# A minibinder for an Emticicia lipocalin-like protein

The binder covers a surface built mostly from loops on the lipocalin-like domain-containing protein from Emticicia, where aromatic rings and a methionine lie among polar and charged side chains.

Target sequence: MKNTVLLLVLLSALACKKPGEYVEPDWNKMFPIESRTFSLRFPTQDWKLVNQQGTDSYVGYFERGADKIYFDYGWYNGTINKDSNPKPLYYEETKIDGHKALIAKQPDGNDILLRAIIYQDSMTSTALSILNPSNEQEIISIFKTHRFK

Starting binder, 63 residues: SKALEALRRAFEEFFRENPEDIDNPDNPRLQELAEKAMQLPPEVRRELRRFVRRLQRRYREQQ

Here is the predicted structure of the unmutated complex.
């Protein structure tokens, strides 16, 4: 009886998680990092912010090991064309904290570029990008935590 | 400069004619103006940015 129940619970846990599938942590269990103009939340505490000097925009990156999420907060970061050539492998138009946002996975030769643009207004936005992320779904979930300050 | 003054006038005309687009990043005419503005030297672009933010505030308050 006890061994049968334990086996069913173990099988249920294994059946609920596919290999390579990312399980998004609760918002309250994510760790915020504040930049000058926005915040992101991270599923682990091993991310750090590195500010860089821009000319008339605010630039830098968040890093964990080989993963670097570059940011550019400033005037007009362009758009993401869902019908570009080559076409994005993934494209999402959504809202993040009530702001229009575009998220895309774009081929770049043998590389993969994962991007987001979150619009503060008609002229100002946060652009986020990472080349060859170790876990694409984890990075998308981090992008979706964006909040303007 | 002549480029700065032309862009100031163009942005003012745009927001006067299209006040609903103050928070709309998708207007093609506004995107064209922004692309031209990005060709200015950085210090001139910062001056234009302050002017455009004042315009956005003014026309937003009139709605």
């Amino acid at each position: 009886m006890k061994n049968t129940v334990l086996l069913l619970v173990l099988l249920s846990a294994l059946a609920c998680k596919k290999p390579g599938e990312y399980v998004e942590p609760d918002w309250n269990k994510m760790f915020p990092i504040e930049s000058r103009t926005f915040s992101l939340r991270f599923p682990t505490q091993d991310w750090k912010l590195v500010n860089q000097q821009g000319t008339d925009s605010y630039v830098g990156y968040f890093e964990r090991g080989a993963d670097k999420i570059y940011f550019d907060y400033g005037w007009y970061n362009g758009t993401i064309n869902k019908d570009s050539n080559p076409k994005p492998l993934y494209y999402e138009e959504t809202k993040i904290d009530g702001h229009k946002a575009l998220i895309a996975k774009q081929p770049d030769g043998n590389d993969i570029l994962l991007r987001a643009i979150i619009y503060q207004d008609s002229m100002t936005s946060t652009a986020l990008s990472i080349l060859n992320p170790s876990n694409e779904q984890e990075i998308i979930s981090i992008f979706k935590t964006h909040r303007f300050k | 400069s002549k480029a700065l003054e032309a862009l100031r006038r163009a942005f003012e005309e745009f927001f006067r004619e299209n006040p609903e687009d103050i928070d709309n990043p998708d207007n093609p005419r506004l995107q064209e103006l922004a692309e031209k503005a990005m060709q200015l030297p950085p210090e001139v672009r910062r001056e234009l940015r302050r002017f455009v933010r004042r315009l956005q505030r003014r026309y937003r308050e009139q709605q």

Helices 1, 2 and 3 of the binder gather around target W75, Y76 and M123. Helix 3 also reaches target T55 and D56, while a binder loop meets target K100, Y119 and S122. All structures and outcomes here are computed predictions, not measurements. Each mutant is made from the current lead, which is initially the starting binder.

## L48F

Q: Does L48F weaken binding, as my colleague thinks?

A: No, predicted binding is comparable. Leucine and phenylalanine in helix 3 both rest against target W75, and the ring finds no new partner. The lead keeps L48.

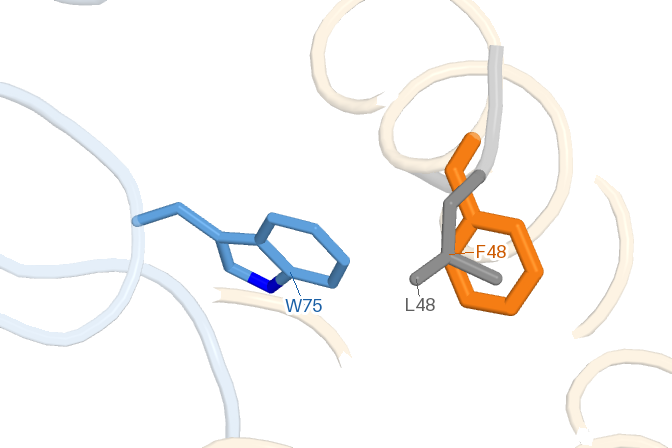
L48F beside target W75, with the old side chain gray, the new one orange and the target's residues blue. These views use one predicted model apiece and draw its polar contacts as dashes; the discussion ignores those that don't recur across predictions.

## A34K

Q: Could A34K cost the binder some grip?

A: No, the predicted grip tightens, and this mutant becomes the lead. Alanine in helix 2 touches target Y76 and M123. Lysine lies along W75 and M123 and hydrogen-bonds to their backbones, suggesting that both its long stem and its charged tip help. Binder F11, F15 and M38 also gain packing, although Q56 loses its hydrogen bond to target S122 and R45 leaves target W75.

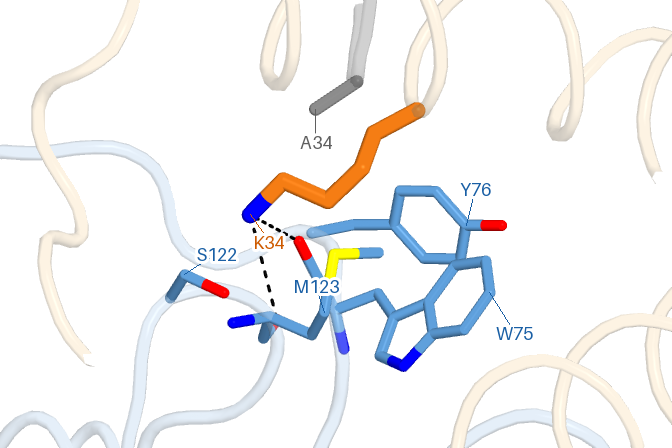
A34K with target W75, Y76, S122 and M123.

## P42R

Q: Is P42R an improvement or a regression?

A: Neither; it is predicted to perform on par. In the current lead, this helix 3 proline has no stable contact. Arginine reaches target T55 without evident benefit, so proline stays.

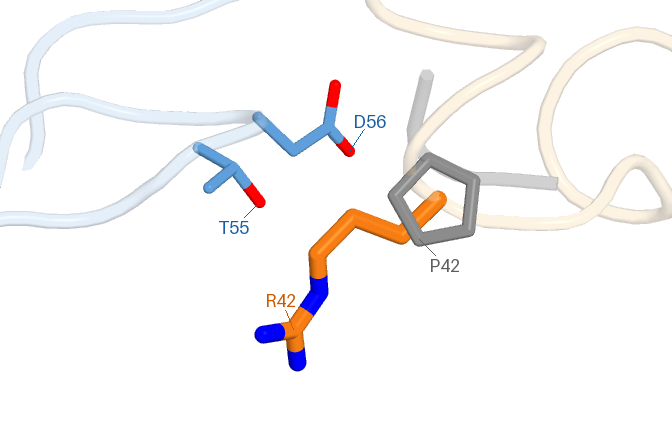
P42R near target T55 and D56.

## M38Q

Q: What happens to binding with M38Q?

A: It is predicted to rise, and the change is kept. Both side chains lean on target Y76 from helix 2, and binder R49 loses a hydrogen bond to the backbone of target T55. These contacts do not explain the gain.

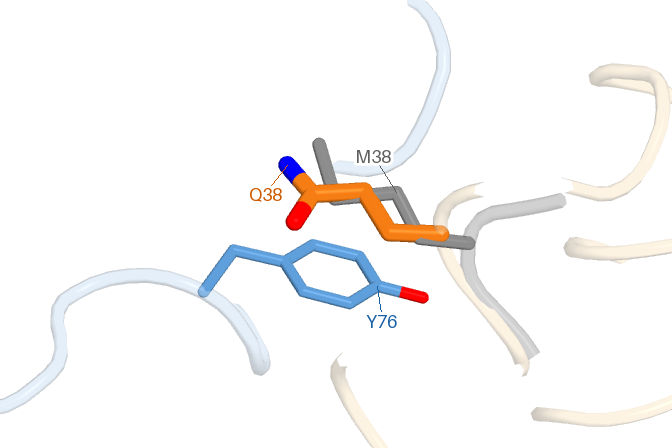
M38Q beside target Y76.

## N24S

Q: My colleague suspects that N24S binds more poorly. Do you agree?

A: Yes, predicted binding falls, so asparagine stays. Either loop residue only grazes target S122. Asparagine may support the loop's shape, but the contacts offer no explanation.

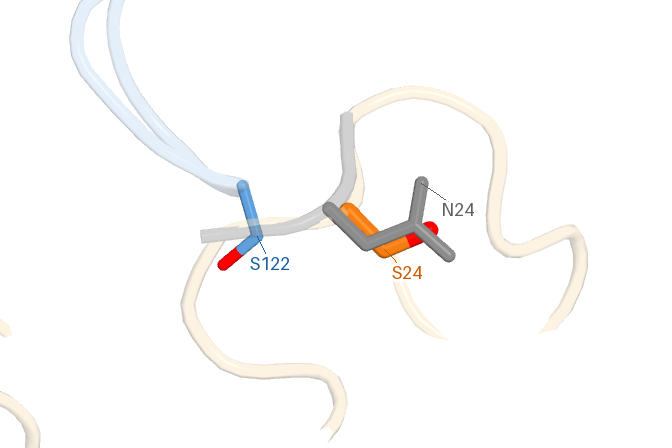
N24S near target S122.

## R46V

Q: Could R46V loosen the binder's hold?

A: No, the modelled hold stays as before. Arginine in helix 3 brushes target T55 and valine brushes D56, so neither seems to contribute much. The lead keeps R46.

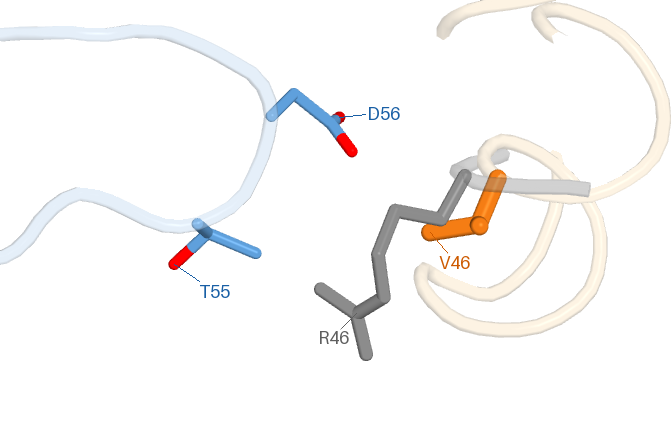
R46V near target T55 and D56.

## N27S

Q: Is N27S a step forward or back?

A: A predicted step forward, giving a new lead. Neither loop residue steadily touches the target, so the effect is probably indirect. Binder K34 gains a backbone hydrogen bond to target Y76, and binder Q56 regains its bond to target S122, while binder L30 loses contact with that serine.

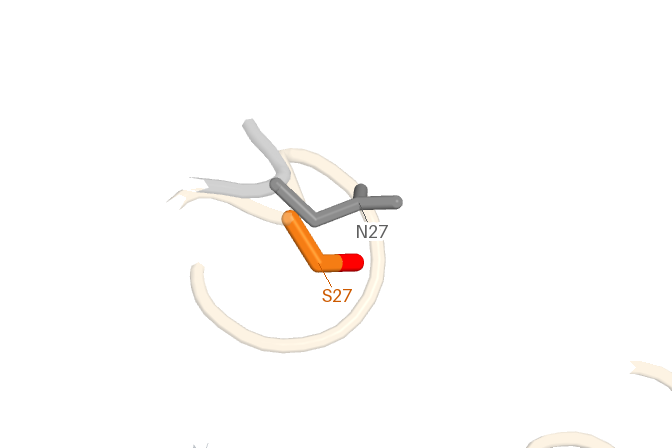
N27S, with no target residue close enough to draw.

## Q38M

Q: What does Q38M do to binding?

A: Binding is expected to stay put, and glutamine remains. Both residues touch target Y76. Glutamine's earlier advantage over methionine does not reappear, so it may depend on the surrounding sequence.

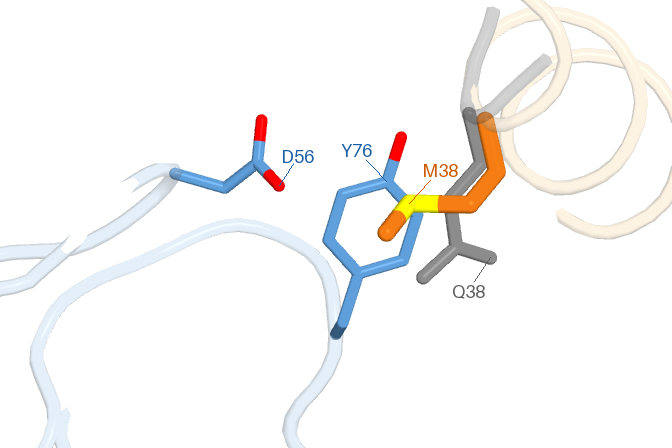
Q38M with target D56 and Y76.

## K34S

Q: Is it true, as my colleague believes, that K34S weakens binding?

A: Yes, predicted binding drops sharply, and lysine stays. It hydrogen-bonds to target W75, Y76 and M123 and packs against them, whereas the mutant cannot be placed reliably on the target. Serine is probably too short to span this site.

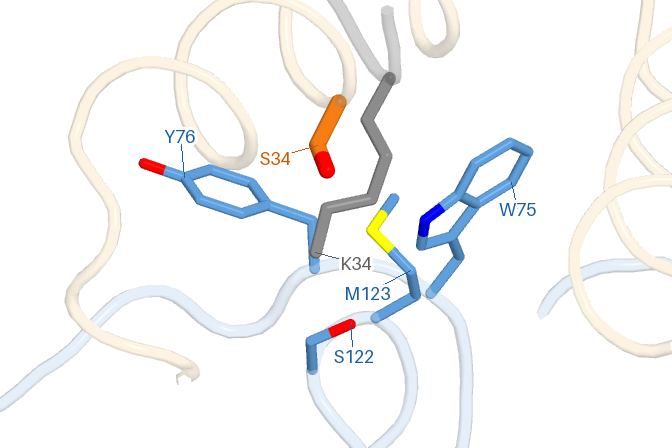
K34S with target W75, Y76, S122 and M123.

## I22V

Q: Could I22V cost some grip?

A: No, the computed grip tightens, and valine joins the lead. Both loop residues hydrogen-bond to target S122 through their backbone, which needs no particular side chain. Elsewhere, binder R60 gains a salt bridge to target D121 and binder F15 leaves target M123. The new bridge may account for the gain.

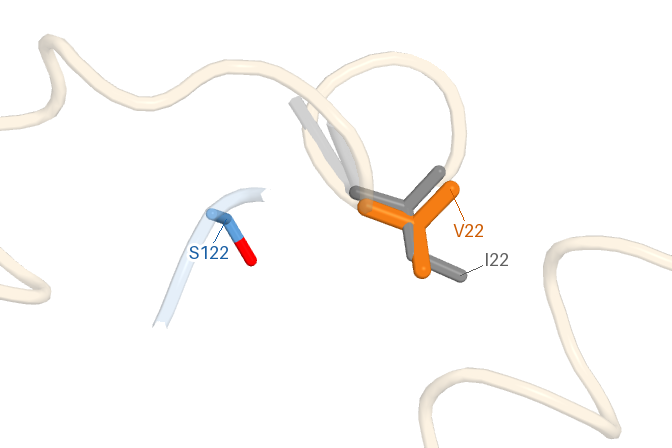
I22V beside target S122.

## Q38I

Q: Does Q38I improve on the current lead or fall behind it?

A: Neither; predicted binding is level, so glutamine stays. Isoleucine preserves the contact with target Y76, and its greater hydrophobicity apparently adds nothing.

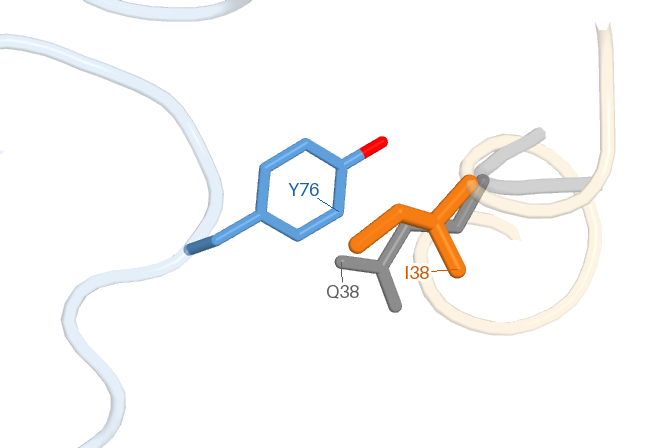
Q38I beside target Y76.

## R60K

Q: What happens to binding with R60K?

A: It is predicted to fall, and arginine is retained. Arginine in helix 3 forms a salt bridge with target D121, while lysine finds no lasting partner. Charge alone seems insufficient without arginine's longer reach and broader tip.

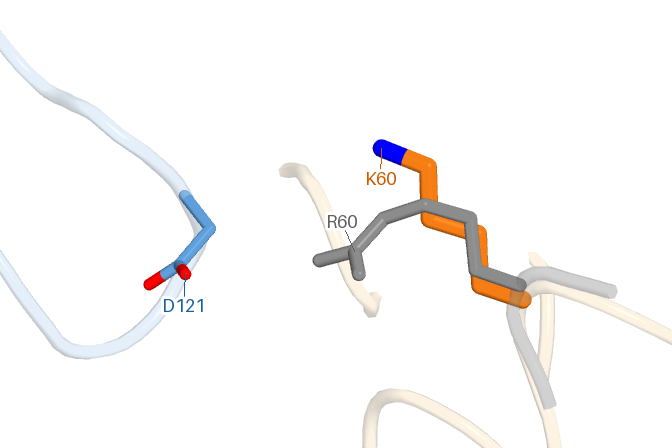
R60K near target D121.

## Q38K

Q: My colleague expects Q38K to bind more poorly. What is your opinion?

A: Predicted binding is comparable, and the lead is unchanged. Lysine rests on target Y76 as glutamine does, suggesting that this contact tolerates a charge.

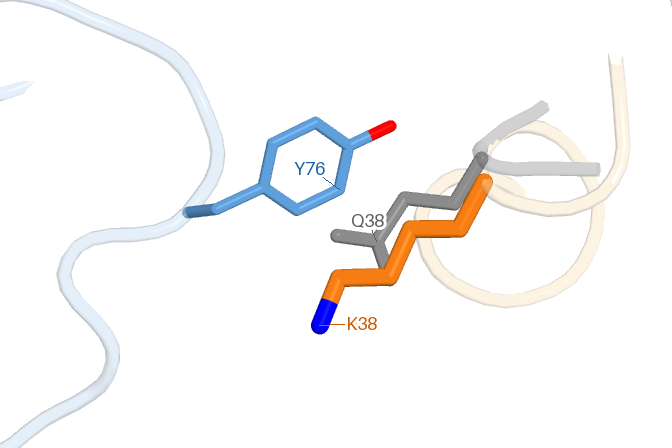
Q38K beside target Y76.

## E13Q

Q: Might E13Q weaken the grip?

A: No, the predicted grip holds steady. Neither residue at this helix 1 position engages the target, which probably makes the charge dispensable. The lead keeps E13.

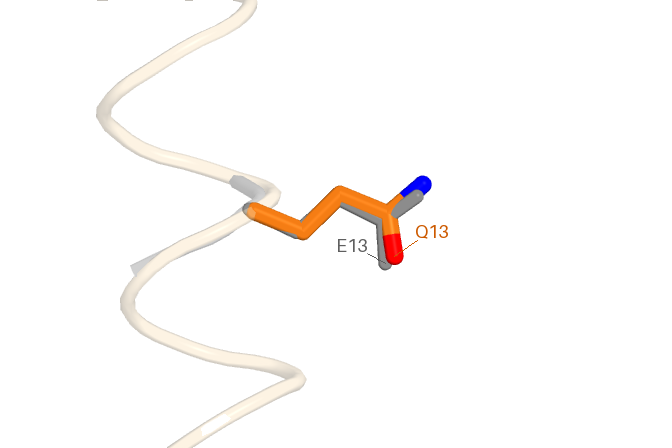
E13Q, with no target residue near enough to show.

## Q31K

Q: Is Q31K a gain or a loss for binding?

A: Neither, by prediction, so glutamine stays. This helix 2 position makes no consistent target contact before or after, leaving the added charge without a partner there.

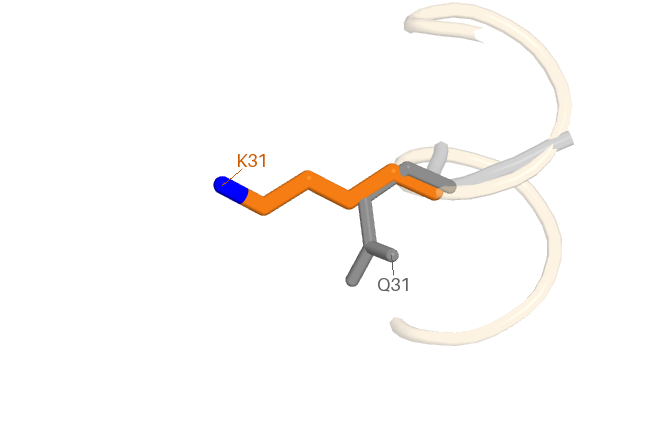
Q31K, with no target residue within drawing range.

## A37K

Q: How does binding respond to A37K?

A: It is predicted to fall steeply, so alanine stays. Alanine in helix 2 only skims target W75 and Y76. Lysine packs against W75 and M123 and hydrogen-bonds to the W75 backbone, but binder K34 and F11 lose their hold on that tryptophan. Binder D23 also comes close to the like-charged target D121. These costs appear to outweigh the new contacts.

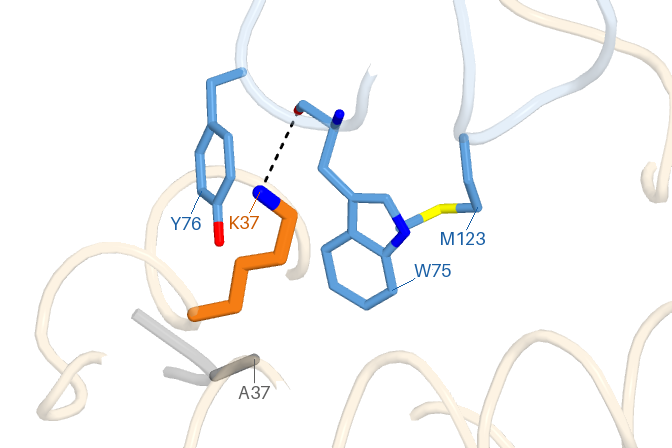
A37K with target W75, Y76 and M123.

## L30W

Q: Does L30W bind more poorly, as my colleague supposes?

A: Yes, far more poorly in the prediction, and leucine is kept. Leucine in helix 2 sits against target M123, while the mutant has no dependable bound arrangement. Tryptophan is plausibly too bulky here.

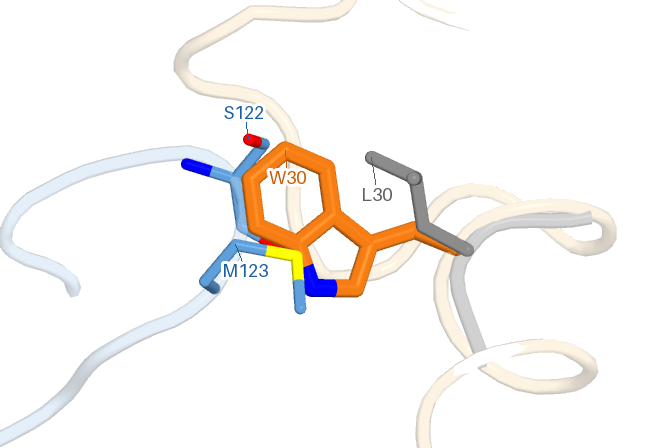
L30W laid onto the earlier design's pose, with target S122 and M123.

## K34H

Q: Could K34H cost the binder some of its hold?

A: Yes, the predicted hold loosens greatly, and lysine stays. Its network with target W75, Y76 and M123 gives way to an uncertain placement of the binder. Like serine, histidine lacks lysine's reach and dependable positive charge, which may explain both losses.

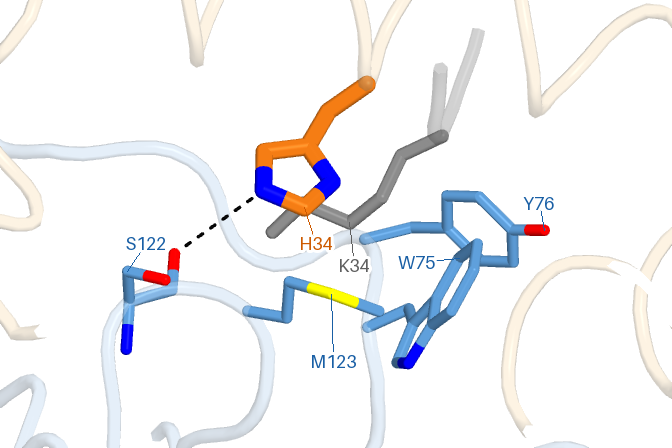
K34H with target W75, Y76, S122 and M123.

## D26W

Q: Is D26W an improvement or a regression?

A: A predicted regression, so aspartate remains. This loop residue forms a salt bridge with target K100. Tryptophan instead lies against target K100, L102 and Y119, and binder P25 also gains contact with that lysine. The added packing apparently cannot replace the charge pair.

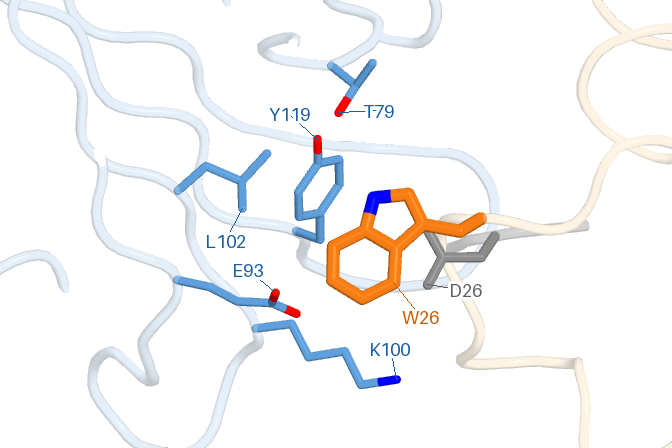
D26W with target T79, E93, K100, L102 and Y119.

## I22V+N27S+A34K+M38Q

The best design carries these four changes. It is predicted to bind far better than the starting binder, with a confidently modelled interface.

Final sequence: SKALEALRRAFEEFFRENPEDVDNPDSPRLQELKEKAQQLPPEVRRELRRFVRRLQRRYREQQ

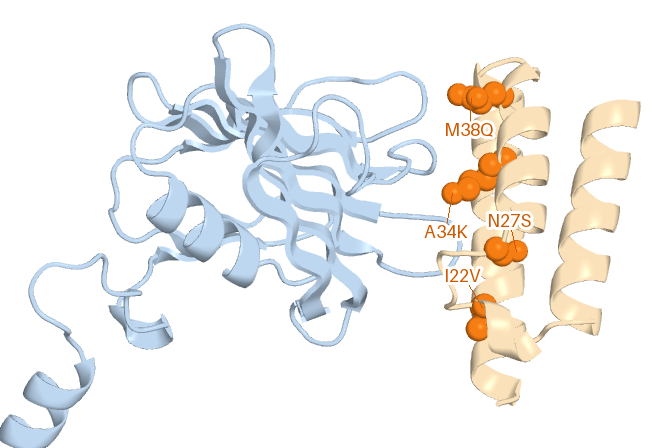
The final complex, with the target pale blue, the binder pale orange and side chains that differ from the start as orange spheres.

## What this target wants from a binder

The predictions favor lysine at binder position 34, packing against target W75 and M123 while hydrogen-bonding to their backbones. Hydrophobic binder F11, L30 and V52 cover the same patch, and alanine suits position 37.

Around this center, they favor aspartate at 26 for target K100 and arginine at 60 for target D121. Binder R45 and R49 pair with target D56, though neither is tested by a change. In the binder loop, they prefer V22, whose backbone bonds to target S122, along with N24 and S27. Position 38 accepts varied side chains against target Y76.

The predictions argue against shortening binder K34, adding bulk at 30, placing a competing lysine at 37, or giving up the salt bridges at 26 and 60.